# Side-chain replacements in a nanobody designed against HpnK

The target was HpnK, a hopanoid biosynthesis associated protein from Pseudomonadota; the sequence used may represent one domain of it. The site was a largely helical surface with adjoining loops, mixing nonpolar and charged side chains. Every structure and every effect on binding described here came from a model's predictions, not from measurement.

Target sequence: MREIIFSADDFGLTESVNEAVERAHREGVLGQASLMVAAPAAEDAVRRARMLPGLKVGLHLVLVDGDSLLGHARLPHITGPDGRFSTNQAALGVRYFFSPAARRELRAEIEAQFAAFADSGLDLHHADAHKHFLLHPTIARLMIEIGRRYGLKRLRVPAEPPAVMAALGERVTFGDRVLYAWTRLLRAQARGLEVPDQVFGLKWSGHVTAERIARLLPLVPEGRTEIYTHPATRRDEALVRLMPDYEHVAEFEALLARYRS

Starting nanobody (VHH, 120 residues): EVQLAESGGGLVEPGGSLRLSCAASGRNIRLYDLGWGRQAPGKQRELVATISFKGIIKYVDSVKGRFTISRDNAKNTVYLQMNSLKPEDTAVYYCNAKSGPLSPKPTESWGQGTQVTVSS

Computed backbone of the complex, before any changes:
């Protein structure tokens, strides 16, 4: 059987994102959202989510290109003086893998983000990671270990099938195939957690338009499928700065569209 | 709701030291901002030391350099190390905890207090 779940990343980043999540849930197909607990509009997101009991909310773990919860005084090896994680994901990944001090700080920050989600009073539906950083084996291990202590039941491992993307006319590189194989290995670390059978939105990140969804839906394999998006009601200054190439409004409109059977 | 229990108060000579402890129960304090306040006879209660959940520490000028606040989240406990005590430090000392911004019911809690007396 096929189960399709539409989800939104970056819940809490700005009020335009939060408004899009609320409207897409009330008026469209959006079933779940991933909350950034340290983001500037996280309080607004939590307030809206309390008024949306049908919306499944999970933790969007931020460990790169974003605000830390604990700040630089607690995280001197993994954040800058402004309390933010570097945008250089590869360098952070090397540091997380090789530095015990960085790993201790990483553990503390992951714990704090799960704890902040619990403090909100929302039910922890799932977890995923900003910029798919859970593909890093150290992060995956800590996220699963800590998440289980907070009652985590569901994890997004972003396994986007290359064969489906090729059927949609996308160029599938050798690197895409290696990544897909790696995501299947990471599922072994997630034993005992519910993991989607496939995830779409990786190749199309920031460009999951209504036309693309309509072409994808007939090709969705059997099992549980997550289609994740980055909706916002407008391209506010923060979104233009952080994600200059993203079509946030088109992704929001895609969640409002009606799709054939 | 968080419950706070202070201990470690007592009588001490000027120049002496005391270490106050505050055990929290009922809630995990990991994301709480914590502090110590004091109330001298005939005075209003004042916060003298605070430590945020991010580890940012602040002191009032009258205790800076003499008092050290710390927290141990694993033990759900906050401490105040008081060195070079002066008679003007004589007060009832109260533990303080403020819940984080995402909490559905933001709260501020105070303990029952512990007496510190610096005799001269």
């Amino acid at each position: 059987m096929r189960e399709i779940i539409f989800s939104a990343d970056d819940f809490g980043l700005t009020e335009s994102v939060n408004e899009a999540v609320e409207r897409a849930h009330r008026e469209g197909v959006l079933g779940q959202a991933s909350l950034m607990v340290a983001a500037p509009a996280a309080e607004d997101a939590v307030r809206r989510a309390r008024m949306l009991p049908g919306l499944k909310v999970g933790l969007h773990l931020v460990l790169v290109d974003g605000d830390s919860l604990l700040g630089h005084a607690r995280l001197p090896h993994i954040t800058g003086p402004d309390g933010r994680f570097s945008t250089n994901q590869a360098a952070l990944g090397v540091r997380y893998f090789f530095s015990p001090a960085a790993r201790r700080e990483l553990r503390a920050e992951i714990e704090a983000q799960f704890a902040a989600f619990a403090d909100s009073g929302l039910d922890l539906h799932h977890a995923d990671a900003h910029k798919h950083f859970l593909l890093h084996p150290t992060i995956a291990r800590l996220m699963i270990e800590i998440g289980r202590r907070y009652g985590l039941k569901r994890l997004r491992v972003p396994a986007e099938p290359p064969a489906v993307m090729a059927a949609l006319g996308e160029r599938v590189t050798f690197g895409d195939r290696v990544l897909y194989a790696w995501t299947r290995l990471l599922r072994a670390q997630a034993r005992g957690l519910e993991v989607p059978d496939q995830v779409f939105g990786l190749k199309w990140s920031g460009h999951v338009t209504a036309e693309r969804i309509a072409r994808l839906l007939p090709l969705v394999p059997e099992g549980r499928t997550e289609i994740y998006t980055h909706p916002a009601t407008r391209r506010d200054e923060a979104l233009v700065r952080l994600m200059p190439d993203y079509e946030h409004v088109a992704e929001f409109e895609a969640l409002l569209a009606r799709y054939r059977s | 709701e968080v419950q706070l229990a202070e201990s470690g108060g007592g009588l001490v000579e000027p120049g002496g030291s005391l270490r106050l402890s505050c055990a929290a129960s009922g809630r995990n304090i990991r994301l709480y901002d914590l502090g110590w306040g004091r109330q001298a006879p005939g005075k209003q209660r004042e916060l003298v030391a605070t430590i945020s959940f991010k580890g940012i520490i602040k002191y009032v000028d009258s205790v800076k350099g003499r008092f050290t606040i710390s927290r141990d989240n694993a033990k759900n406990t906050v401490y105040l190390q008081m060195n070079s005590l002066k008679p003007e430090d004589t007060a009832v000392y109260y533990c303080n905890a403020k819940s984080g911004p995402l909490s559905p019911k933001p709260t501020e809690s105070w303990g029952q207090g512990t007496q510190v007396t610096v005799s001269s």

Residues were numbered sequentially along each chain, without an antibody numbering scheme. Each round was built on, and compared with, the best design so far, termed the baseline.

## The CDR loops across the site

In round 1, the p.Leu102Tyr/p.Ser103Ile variant's predicted engagement with HpnK faded. In the starting CDR3, Leu102 lay against target Val37, Ala42, Glu43, Ala116 and Ser120, and its backbone hydrogen-bonded to target Arg50. Binder Ser103 made a backbone hydrogen bond with target Asp119. The variant could not be placed reliably. Tyrosine may have been too bulky for the leucine's niche, but the two replacements could not be separated.

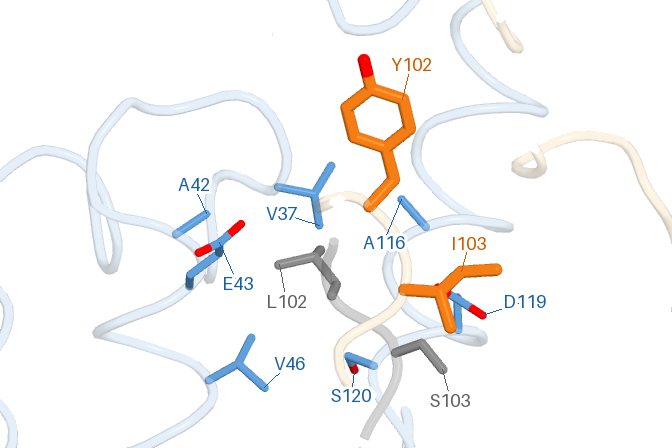
p.Leu102Tyr/p.Ser103Ile overlaid on the baseline pose near target Val37, Ala116 and Asp119, with old side chains gray, new ones orange and target residues blue. Each close-up shows one of several predicted models, with close polar atoms joined by dashes; some don't hold up in repeat predictions, and the text doesn't count them.

By the model's reckoning, the round 2 variant, p.Arg30His/p.Gly55Arg, was a weaker binder than the baseline. Arg30 in CDR1 had formed a salt bridge with target Glu111 and a hydrogen bond with target Tyr150, while Gly55 in CDR2 only grazed target Arg74. No dependable binding mode emerged. The shorter, mostly neutral histidine may have given up those polar contacts, or the new arginine may have been repelled by Arg74.

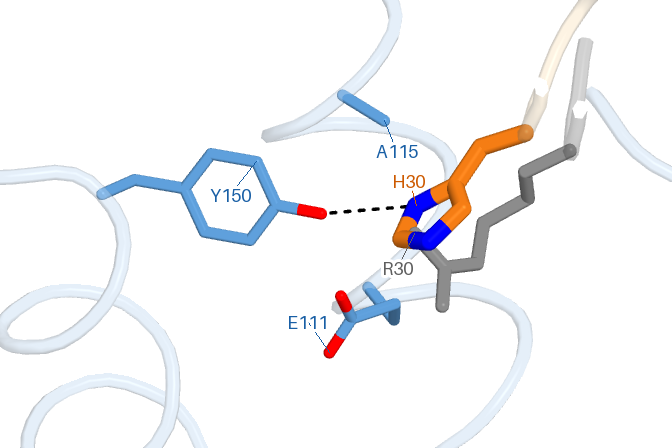
p.Arg30His beside target Glu111, Ala115 and Tyr150.

With p.Phe53Gly in round 3, the nanobody's predicted hold on the target loosened. Phe53 in CDR2 had rested on target Leu69, with a backbone hydrogen bond to target Arg74. The variant's position was uncertain. Glycine presumably left the leucine uncovered and may have made the loop more flexible.

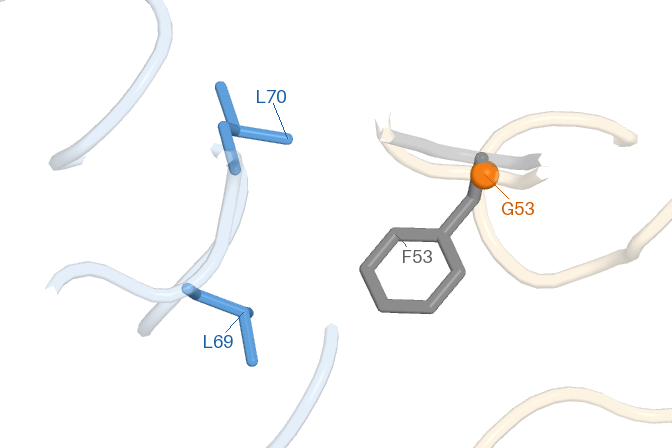
p.Phe53Gly overlaid on the baseline pose near target Leu69 and Leu70.

The round 4 design, p.Pro101Leu/p.Leu102Ile, was expected to bind less avidly than the baseline. Pro101 in CDR3 had scarcely reached target Glu43, whereas Leu102 had many neighbors. The model found no convincing arrangement for the variant. Losing proline may have relaxed the loop, or isoleucine, which branches nearer the backbone, may have fitted poorly.

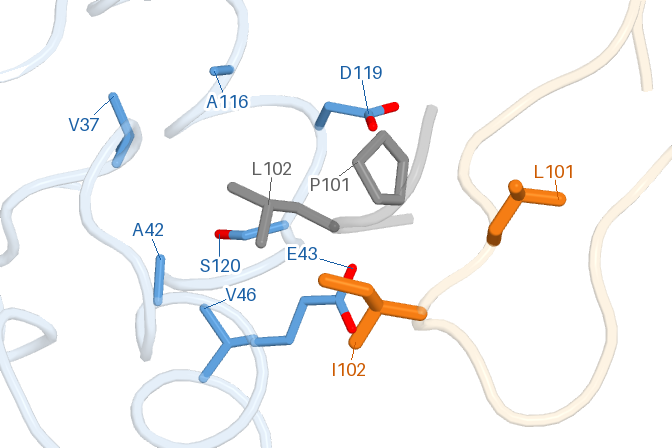
p.Pro101Leu/p.Leu102Ile overlaid on the baseline pose near target Val37, Glu43 and Ala116.

In round 5, the computed consequence of p.Leu102Met was weakened binding. Methionine is nonpolar and close to leucine in volume, yet the variant could not be positioned with confidence. This single replacement suggested that the niche around target Val37, Ala42 and Ala116 favored leucine's branched shape as well as its hydrophobicity.

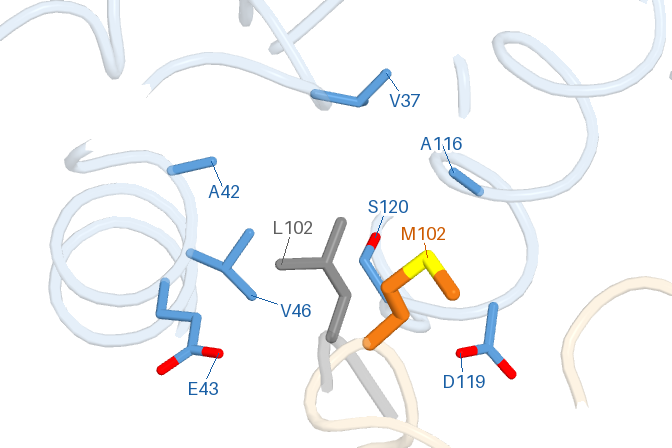
p.Leu102Met overlaid on the baseline pose near target Val37, Ala42 and Ala116.

## The charged margins of the site

In round 6, the p.Gly55Trp variant's predicted engagement with HpnK intensified. Where glycine had hardly met target Arg74, tryptophan packed against it, plausibly because a broad aromatic ring suits arginine's flat, cationic group. The variant became the baseline, despite losing the backbone hydrogen bond between binder Ser103 and target Asp119.

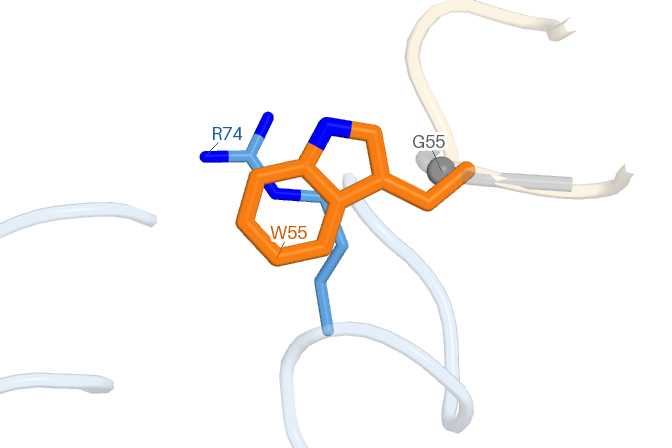
p.Gly55Trp beside target Arg74.

The model reckoned the round 7 variant, p.Arg30Met/p.Ser103Met, a stronger binder than the baseline. By then, Arg30 retained only its hydrogen bond to target Tyr150; Met30 instead lay against target Glu111 and Ala112. Ser103 had only brushed target Arg50 and Asp119, whereas Met103 packed against Asp119. Binder Pro104 also settled onto target Arg50. Flexible nonpolar chains may have covered these surfaces better, since even charged residues offer carbon atoms for packing. Neither replacement could be credited alone, and both were carried forward.

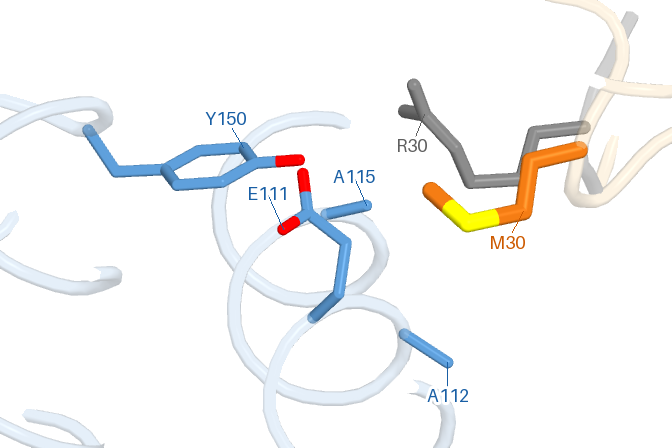
p.Arg30Met beside target Glu111, Ala112, Ala115 and Tyr150.

## CDR2 and the nonpolar patches

With p.Phe53Met in round 8, the predicted hold on the target was essentially unchanged. Phe53 now covered target Leu69 and Leu70, while methionine reached only Leu69. A sizeable nonpolar side chain therefore appeared sufficient, even without a ring. The baseline kept phenylalanine.

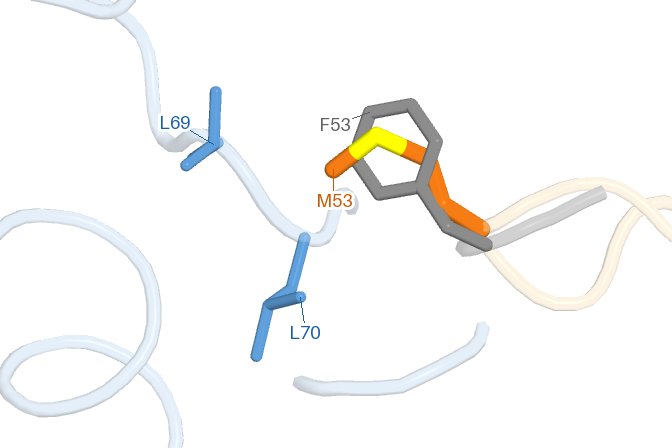
p.Phe53Met beside target Leu69 and Leu70.

The round 9 design, p.Phe53Arg, was expected to bind far less avidly than the baseline. No trustworthy complex was obtained. Arginine is long and flexible like methionine, but probably suffered from bringing a charge to the target's two leucines, close to its own Arg74.

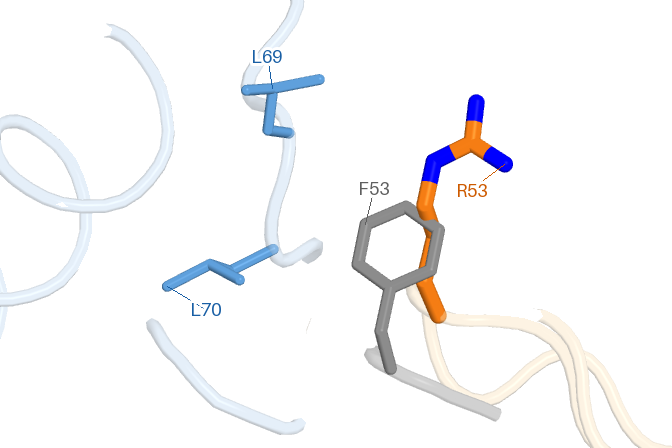
p.Phe53Arg beside target Leu69 and Leu70.

In round 10, the computed consequence of p.Lys54His/p.Leu102Val was greatly weakened binding. Lys54 in CDR2 had lain along target Leu70, and Leu102 had added target Val46 to its packing partners. The variant's placement was unresolved. Valine may have been too short to fill the niche, although histidine could also have disrupted the Leu70 contact.

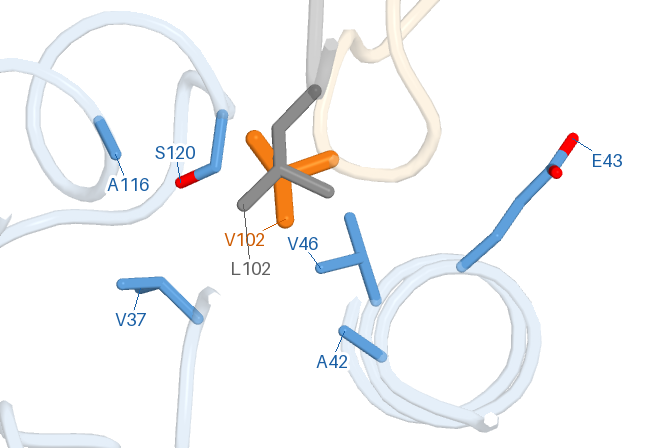
p.Leu102Val among target Val37, Ala42, Val46 and Ala116.

In round 11, the p.Phe53Asp/p.Leu102Asp variant's predicted engagement faded sharply. No credible binding mode remained. Both replacements directed carboxylates toward largely nonpolar surfaces, where shedding water is costly, and Asp102 might also have been repelled by target Glu43. Their separate contributions were unknown.

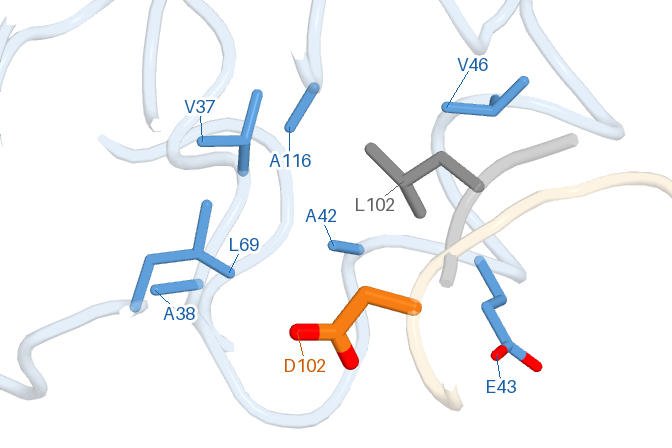
p.Leu102Asp overlaid on the baseline pose near target Val37, Glu43, Val46 and Ala116.

By the model's reckoning, the round 12 reversion, p.Trp55Gly, was about as good a binder as the baseline. Packing on target Arg74 shrank again to a glancing contact, and the contacts did not explain why this cost so little after the gain in round 6. The two methionines may have made the ring dispensable. Tryptophan remained in the baseline.

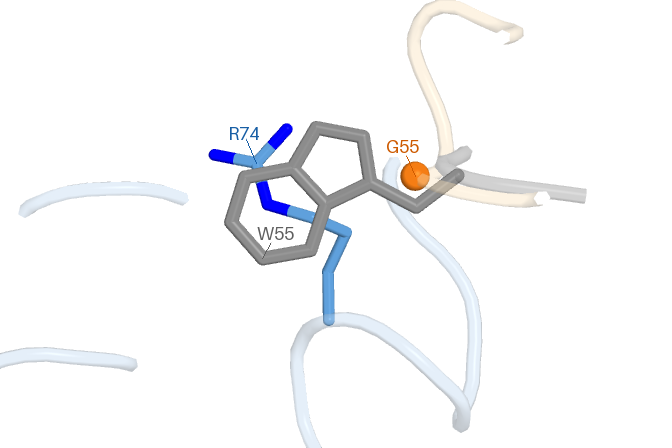
p.Trp55Gly beside target Arg74.

With p.Leu31Tyr/p.Trp55Gln in round 13, the predicted hold loosened markedly. Leu31 in CDR1 had sat on target Ala115 and Ala116, and Trp55 on target Arg74; the variant could not be located reliably. Because removing the tryptophan had just been tolerated, crowding of the helix by Tyr31 seemed the likelier cause, although a penalty from glutamine was not excluded.

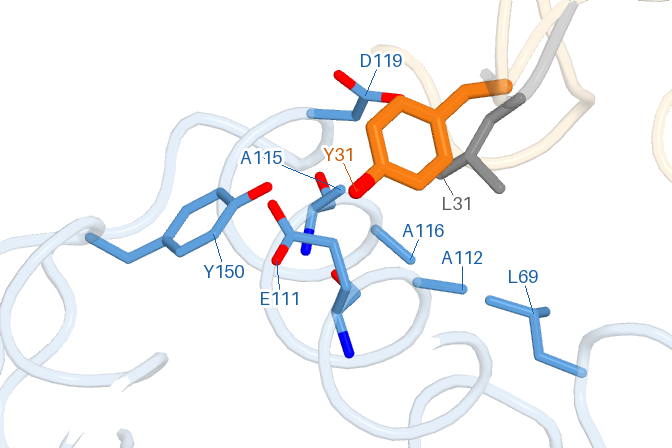
p.Leu31Tyr overlaid on the baseline pose near target Ala112, Ala115 and Ala116.

## CDR3 beside target Arg50 and Asp119

The round 14 design, p.Pro104Tyr, was expected to bind more avidly than the baseline. Like proline, tyrosine packed against target Arg50, and it added a backbone-to-backbone hydrogen bond with target Asp119. Proline lacks an amide hydrogen and restricts the chain, so its removal may have permitted this bond, while the aromatic ring plausibly suited the arginine. The replacement was retained.

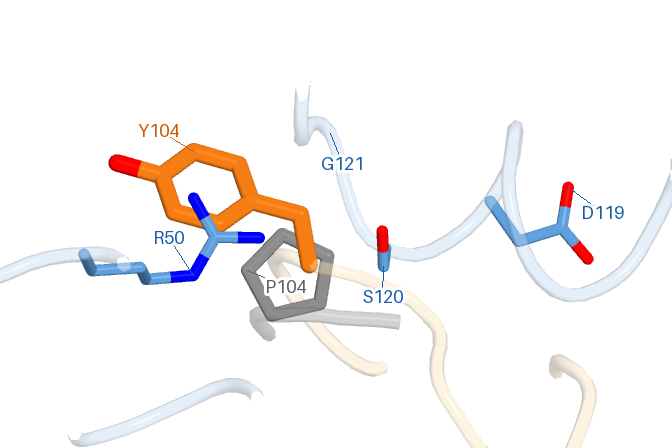
p.Pro104Tyr beside target Arg50, Asp119, Ser120 and Gly121.

## The assembled interface

The best design overall was p.Arg30Met/p.Gly55Trp/p.Ser103Met/p.Pro104Tyr. It was predicted to bind far better than the starting nanobody, although its modelled interface was only moderately confident. In this complex, the unchanged binder Arg27 also formed a salt bridge with target Asp119, and binder Trp55 reached target Ala73 as well as Arg74.

Final sequence: EVQLAESGGGLVEPGGSLRLSCAASGRNIMLYDLGWGRQAPGKQRELVATISFKWIIKYVDSVKGRFTISRDNAKNTVYLQMNSLKPEDTAVYYCNAKSGPLMYKPTESWGQGTQVTVSS

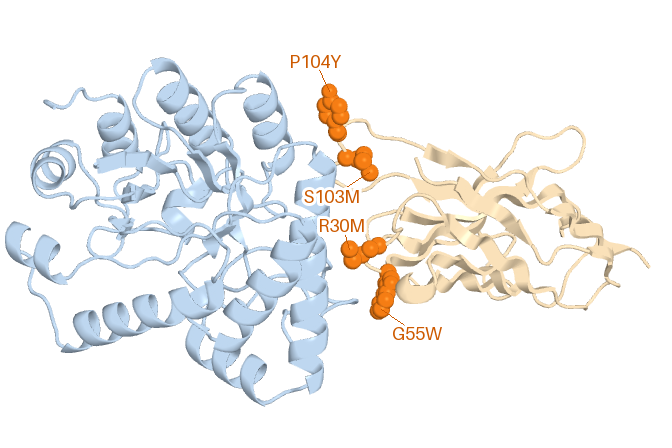
The whole final complex, with HpnK pale blue, the nanobody pale orange and side chains differing from the start as orange spheres.

## What HpnK asked of a binder

The predictions favored well-fitted nonpolar side chains at the heart of the interface. Binder position 102 preferred leucine, seated among target Val37, Ala42, Val46 and Ala116; every variant that changed it fared worse, although only methionine was tested alone. Binder position 53 needed a substantial nonpolar group, phenylalanine or methionine, against target Leu69. Keeping binder Leu31 on target Ala115 and Ala116, and binder Lys54 along target Leu70, was also favored, on the weaker evidence of paired replacements.

At the margins, the predictions favored packing against the target's charged residues: methionines at binder positions 30 and 103, as a pair, against Glu111 and Asp119, and tyrosine at 104 against Arg50, with its backbone free to bond to Asp119. Tryptophan at binder position 55 helped initially but later appeared optional. The choices to avoid were glycine or a charge at 53, departures from leucine at 102 and, more tentatively, a bulky ring at 31.